# Mutating a nanobody against a BLUF domain-containing protein

Target, a BLUF domain-containing protein: MEVLHTICYISKANPSLSEDEIQLLFEQVNQCNQVLGITGFLTYSFGRFFQVLEGNPKHILPLFENKIKEDQRHTEIFEVYNRSTPHQVFLKYNSKFKVVTQKEELQNIEKYLLAHRAAENSEKISRLLKPFLFFD

Starting nanobody, numbered sequentially along the chain: EVQLVESGGGLVQAGGSLRLSCAASGSNSLILEMGWYRQAPGKQRVVVASISLGGIKFYSNSVKGRFTISRDNAKNTVYLQMNSLKPEDTAVYYCWLFLRNAKSYWGQGTQVTVSS

Structure prediction before any mutation:
Amino acid sequence: MEVLHTICYISKANPSLSEDEIQLLFEQVNQCNQVLGITGFLTYSFGRFFQVLEGNPKHILPLFENKIKEDQRHTEIFEVYNRSTPHQVFLKYNSKFKVVTQKEELQNIEKYLLAHRAAENSEKISRLLKPFLFFD
Amino acid sequence: EVQLVESGGGLVQAGGSLRLSCAASGSNSLILEMGWYRQAPGKQRVVVASISLGGIKFYSNSVKGRFTISRDNAKNTVYLQMNSLKPEDTAVYYCWLFLRNAKSYWGQGTQVTVSS
Repeated sequence: MEVLHTICYISKANPSLSEDEIQLLFEQVNQCNQVLGITGFLTYSFGRFFQVLEGNPKHILPLFENKIKEDQRHTEIFEVYNRSTPHQVFLKYNSKFKVVTQKEELQNIEKYLLAHRAAENSEKISRLLKPFLFFD
Repeated sequence: EVQLVESGGGLVQAGGSLRLSCAASGSNSLILEMGWYRQAPGKQRVVVASISLGGIKFYSNSVKGRFTISRDNAKNTVYLQMNSLKPEDTAVYYCWLFLRNAKSYWGQGTQVTVSS
């Protein structure tokens, strides 16, 4: 039985990034995470990234340490959640990793998290997601 | 053990061109992303361009339209074609790889100097 892992973080985007650069970053992240079998989502608003990664710890942990934390396109990385989990929270919502740019879809993710809460961590993730719903 | 061989740097006059290459050998794992970073004296190392296995390319705004990244997956080699070079492009350029086994590797760097 494979142990699963979840990482949730928020970070400050490098202010020199243009909208086009952010879009290309999203496409690269989407492809990499799908190849690695990672579920979750990435969103961007008000100069900040918010990302949830779920999957095999043999992929998730080194991806975070060796690629995400080393990427100079963002700084001030705050780990909201970084723990092994008995099952994926986002698997039933979306079977693939997803870049979320529409506010309506982000609201649907929030509703899903609240309906399928796993104690404090779903509530904490939902609470940190709220600014991304209100700011551009 | 993965070995990176970088080439193509050097001295060039403004408006000129250079082509960097970085060949990876010794990898038993698929290379998911390849790219180039640069570090000018006294500055942080920053991304220049990267390319995913599926060919999705990223360019920093400072090089878009002038630089072209490409990869040859059969040779595990990444290229950076640098056209219309400017003095501000002067830096040490580092090859970077990210593998499916989630390991990453950096080249030793190659100097690019653009004179006015």

All structures and outcomes here were computed by a structure prediction model, not measured, and real binding may differ.

## Trial 1: L32R

The starting nanobody, the first baseline, had no reliably modelled position on the target, so the partners of its CDR1 residue L32 were unknown. Replacing this leucine with arginine weakened predicted binding. The mutant could not be placed either, leaving no contacts to explain the cost of the added charge.

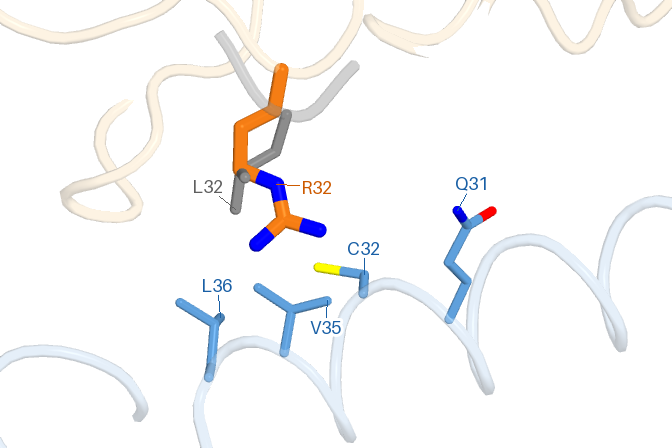
Binder mutation L32R, with the old side chain in gray, the new one in orange and target residues Q31, C32, V35 and L36 in blue. The close-ups each come from a single predicted structure, whose polar contacts are dashed; only those that persist from model to model count as bonds in the text.

## Trial 2: S52N

In the binder's CDR2, S52N exchanged a small hydroxyl side chain of unknown contacts for a larger amide. Predicted affinity fell. The pose remained uncertain, though the position may prefer a compact hydroxyl group.

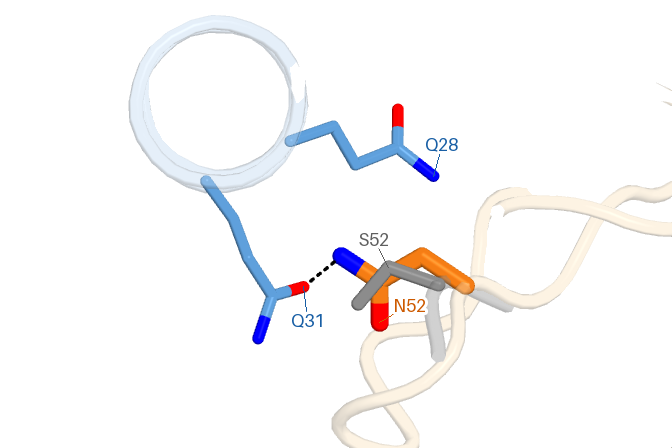
S52N with target residues Q28 and Q31.

## Trial 3: F58R

F58R put a flexible cation in place of an aromatic CDR2 ring whose partners were also undefined. The result was a predicted loss. No dependable pose emerged, but giving up a broad nonpolar surface was a plausible cause.

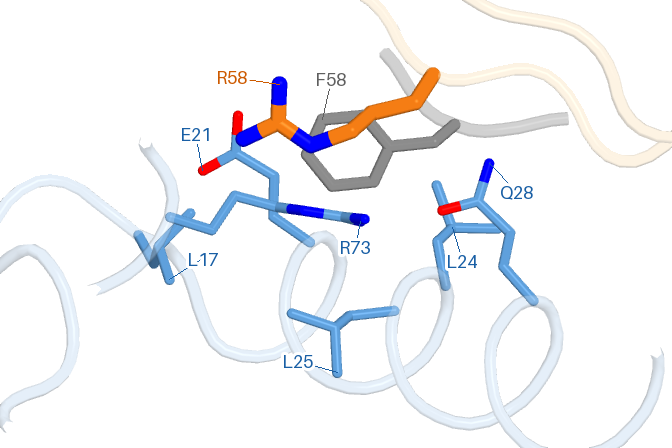
F58R with target residues L17, E21, L24, L25, Q28 and R73.

## Trial 4: F58L

The same phenylalanine became leucine, which is smaller but still hydrophobic. Predicted binding was essentially unchanged, and the baseline kept F58. Although the pose was still unresolved, the contrast with arginine suggested that nonpolar character mattered here.

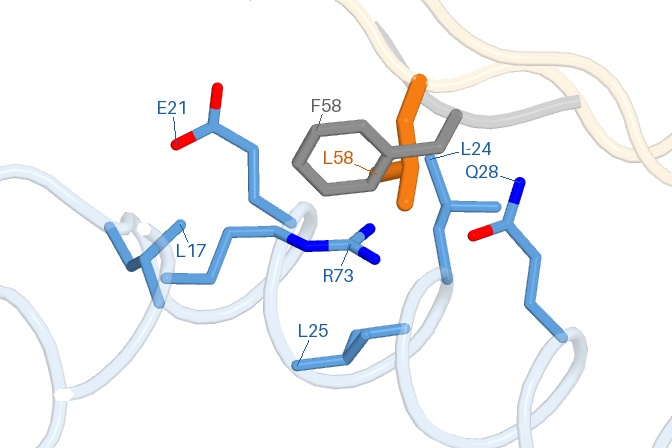
F58L with target residues L17, E21, L24, L25, Q28 and R73.

## Trial 5: S50E/G55A

Two small CDR2 residues without assigned contacts changed together, S50 to an acidic glutamate and G55 to a less flexible alanine. Predicted affinity dropped. With no trustworthy structure and neither mutation tested alone, the cause remained open.

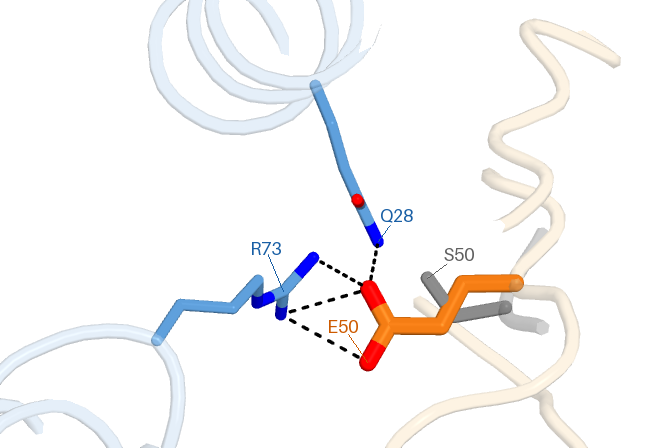
S50E with target residues Q28 and R73.

## Trial 6: F58I/S104Q

On the same unplaced baseline, F58 became a β-branched isoleucine and S104 in CDR3 a longer glutamine. Predicted binding was weaker. The mutant's pose was unreliable, and the two effects could not be separated.

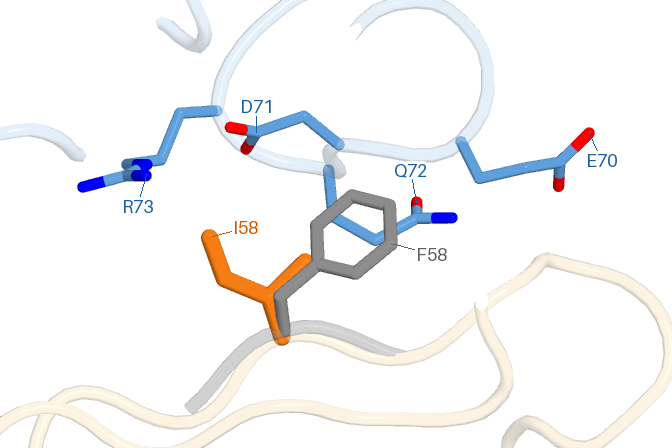
F58I, with the old binder laid onto the new pose, and target residues E70, D71, Q72 and R73.

## Trial 7: F58H/A102I

This trial gave binder position 58 a smaller, more polar ring and enlarged A102 in CDR3 to isoleucine, with neither site's partners known. The pair brought a predicted loss. Either mutation could have been responsible, and the model settled on no interface.

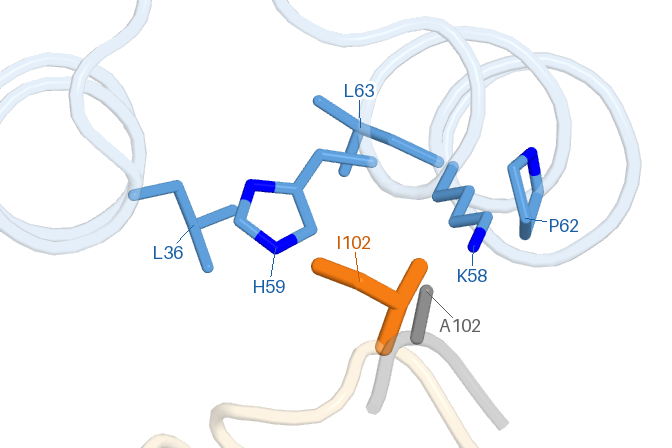
A102I with target residues L36, K58, H59, P62 and L63.

## Trial 8: F58Y

F58Y added a hydroxyl to the tip of the binder's ring, whose surroundings were still undefined. Predicted affinity declined. A polar tip may have been costly to bury, although the pose was too uncertain to show this.

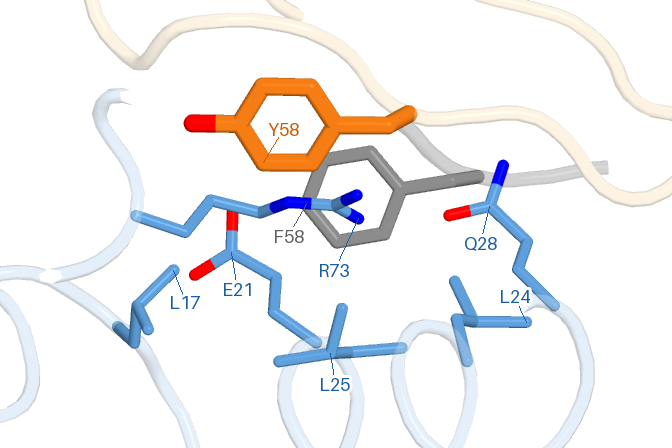
F58Y with target residues L17, E21, L24, L25, Q28 and R73.

## Trial 9: R100I

In CDR3, R100 had no established partner and was replaced by a hydrophobic isoleucine. Predicted binding weakened, and the starting sequence remained the baseline. The site may favor a polar residue, but there were no credible contacts to confirm it.

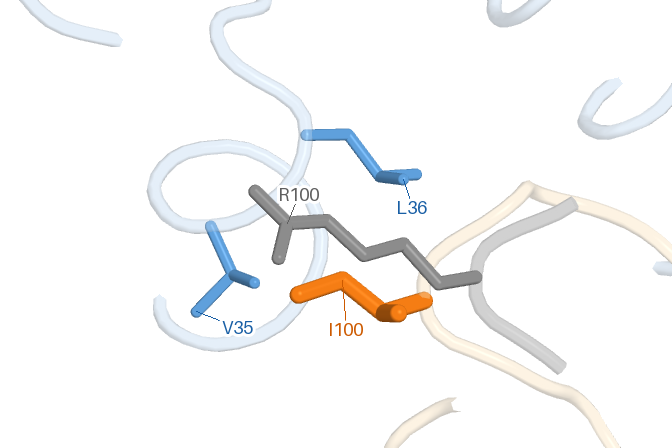
R100I with target residues V35 and L36.

## Trial 10: S50R/I51H

The CDR2 neighbors S50 and I51, both without known contacts, became a long arginine and a polar histidine. A predicted loss followed, and both were discarded. Crowding or a disturbed loop could have contributed, but the complex again lacked a firm pose.

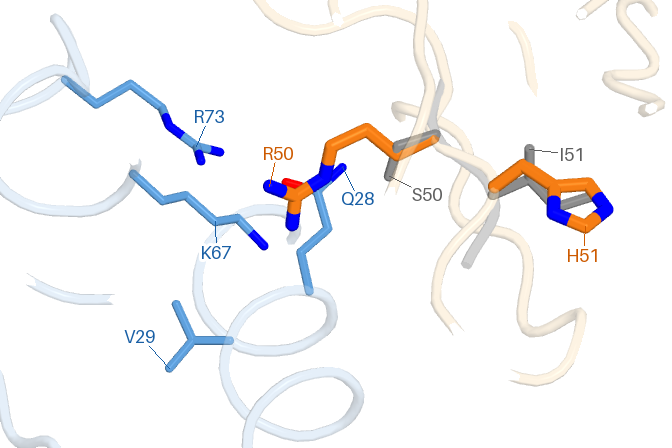
S50R/I51H, with the old binder laid onto the new pose, and target residues Q28, V29, K67 and R73.

## Trial 11: Y59R

Y59, another CDR2 residue with undefined partners, was changed from a neutral aromatic to a positively charged arginine. Predicted affinity rose sharply, and the mutant became the baseline. The nanobody now had a defined pose, in which R59 formed a salt bridge with D20 on a target helix. Tyrosine cannot supply that charge pairing, which probably helped to fix the binder in one orientation.

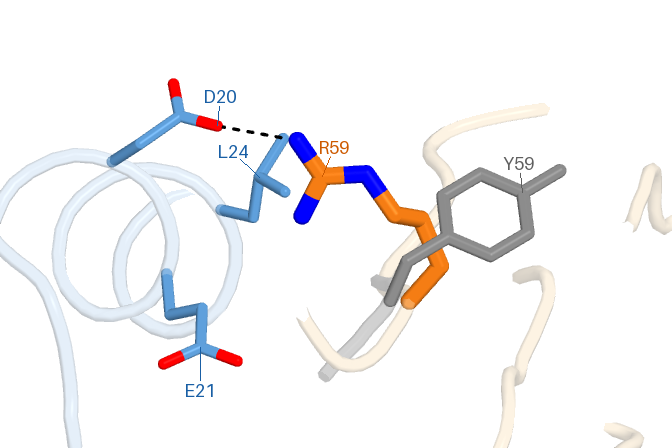
Y59R with target residues D20, E21 and L24.

## Trial 12: S52T

In the baseline carrying R59, binder S52 made a hydrogen bond to target Q31. Mutating it to threonine gave a predicted gain, and the change was carried forward. T52 kept the bond and also rested against target Q28. Threonine retains the hydroxyl that asparagine had removed, and its extra methyl group likely improved the fit against the helix.

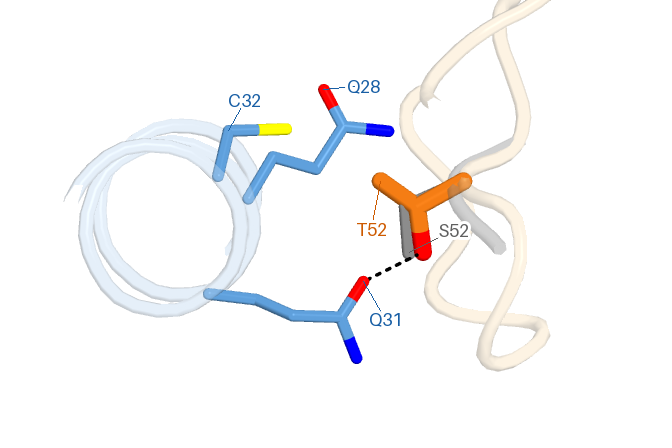
S52T with target residues Q28, Q31 and C32.

## Trial 13: I56V/F58W

This trial shortened binder I56 to valine and enlarged F58 to tryptophan. I56 had lain against target E27, Q28 and Q31, with a backbone hydrogen bond to Q28, while F58 had touched target E21, L24, L25 and R73. Predicted binding was stronger, and both mutations entered the baseline.

V56 preserved the contacts of isoleucine. W58 kept those of phenylalanine, reached target Q28 and formed a hydrogen bond to the backbone of target E21. Elsewhere, binder K64 gained a salt bridge with target D20, and binder R45 a backbone hydrogen bond to target Q72. Binder L32, V47 and A102 lost their packing against target V35, R73 and H59, respectively.

The indole plausibly suited this patch because it could cover the target's leucines while donating a hydrogen bond from a different position than tyrosine's hydroxyl. Neither mutation was tested alone, however, so the credit belonged to the pair.

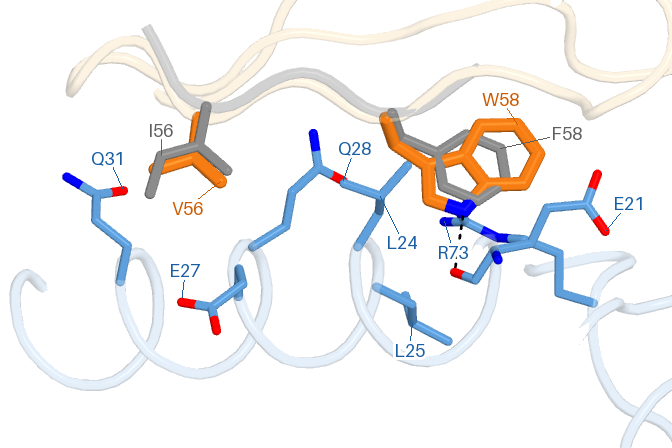
I56V/F58W with target residues E21, L24, L25, E27, Q28, Q31 and R73.

## Trial 14: R100E

R100E reversed the charge of a CDR3 residue that only grazed target V35, L36 and H59. Predicted affinity held about level, and the baseline retained arginine. E100 made just a glancing contact with target L36. An exposed site at the rim of the interface would explain why either charge served, whereas isoleucine had fared worse in the starting sequence.

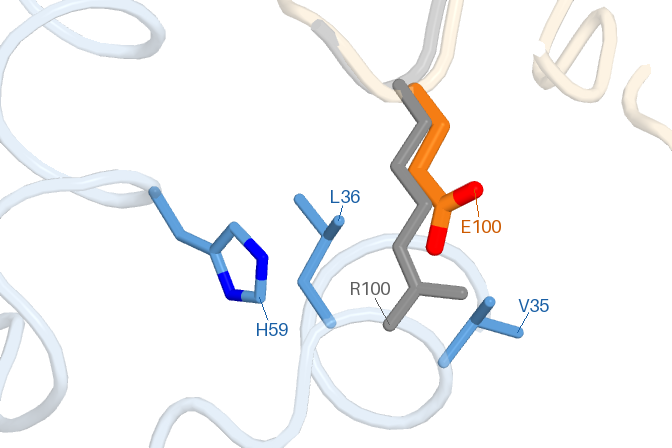
R100E with target residues V35, L36 and H59.

## Trial 15: L32P

Binder L32, which sat against target L36, was replaced by proline. Predicted binding became weaker, and leucine stayed. P32 had no lasting contact with the target, and the backbone hydrogen bonds from binder R45 and A102 to target Q72 and N66, respectively, disappeared.

Other contacts formed: binder V47 met target R73, binder F98 met target L36, and binder R100 hydrogen-bonded to the backbone of target V35. These apparently did not compensate. Proline lacks leucine's nonpolar reach, and its rigid ring may also have altered CDR1 and shifted the interface.

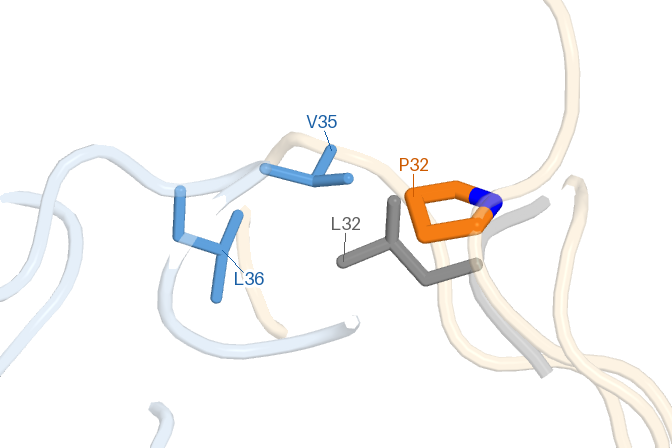
L32P with target residues V35 and L36.

## The design with S52T/I56V/F58W/Y59R

The best design overall came from trial 13: EVQLVESGGGLVQAGGSLRLSCAASGSNSLILEMGWYRQAPGKQRVVVASITLGGVKWRSNSVKGRFTISRDNAKNTVYLQMNSLKPEDTAVYYCWLFLRNAKSYWGQGTQVTVSS

Its predicted binding was far stronger than that of the starting nanobody, and its interface was modelled with moderate confidence.

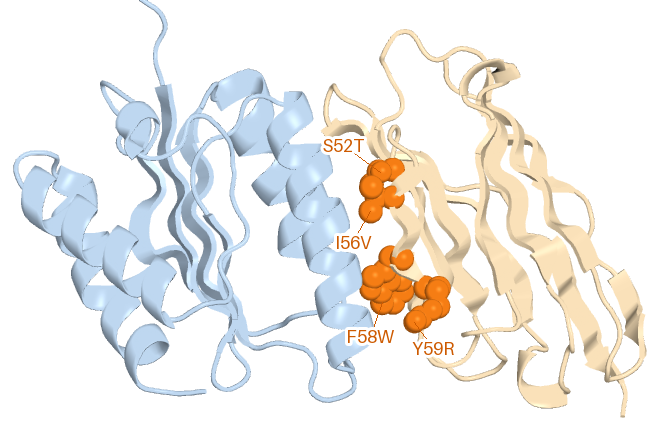
The whole final complex, with the target in pale blue, the binder in pale orange and the side chains changed by S52T/I56V/F58W/Y59R as orange spheres.

## What the target wants from a binder

The predictions favored a CDR2 matched to the target's helical surface from D20 to C32. The clearest preference was for arginine at binder position 59, which paired with target D20, as did framework K64. Position 52 favored threonine, bonded to target Q31 and nestled against Q28 and C32. Tryptophan at 58, covering target L24 and L25, was favored together with a compact valine at 56. The unchanged binder S50 supplied hydrogen bonding to target Q28.

Other retained residues completed the modelled interface. Binder L32 gave nonpolar contact with target L36, E33 formed a salt bridge with target K67, F98 lay against target L63 and K67, and A102 engaged target P62 and N66. From the framework, R45 and V47 made backbone hydrogen bonds to target Q72, and N61 bonded to target S18 and E21.

The predictions disfavored arginine or proline at binder position 32, asparagine at 52, arginine or tyrosine at 58, and isoleucine at 100. Large charged residues at 50 and isoleucine or histidine at 58 were also suspect, though tried only in pairs. Apart from proline, these warnings came from designs without a reliable pose, so they indicate what to avoid more firmly than why.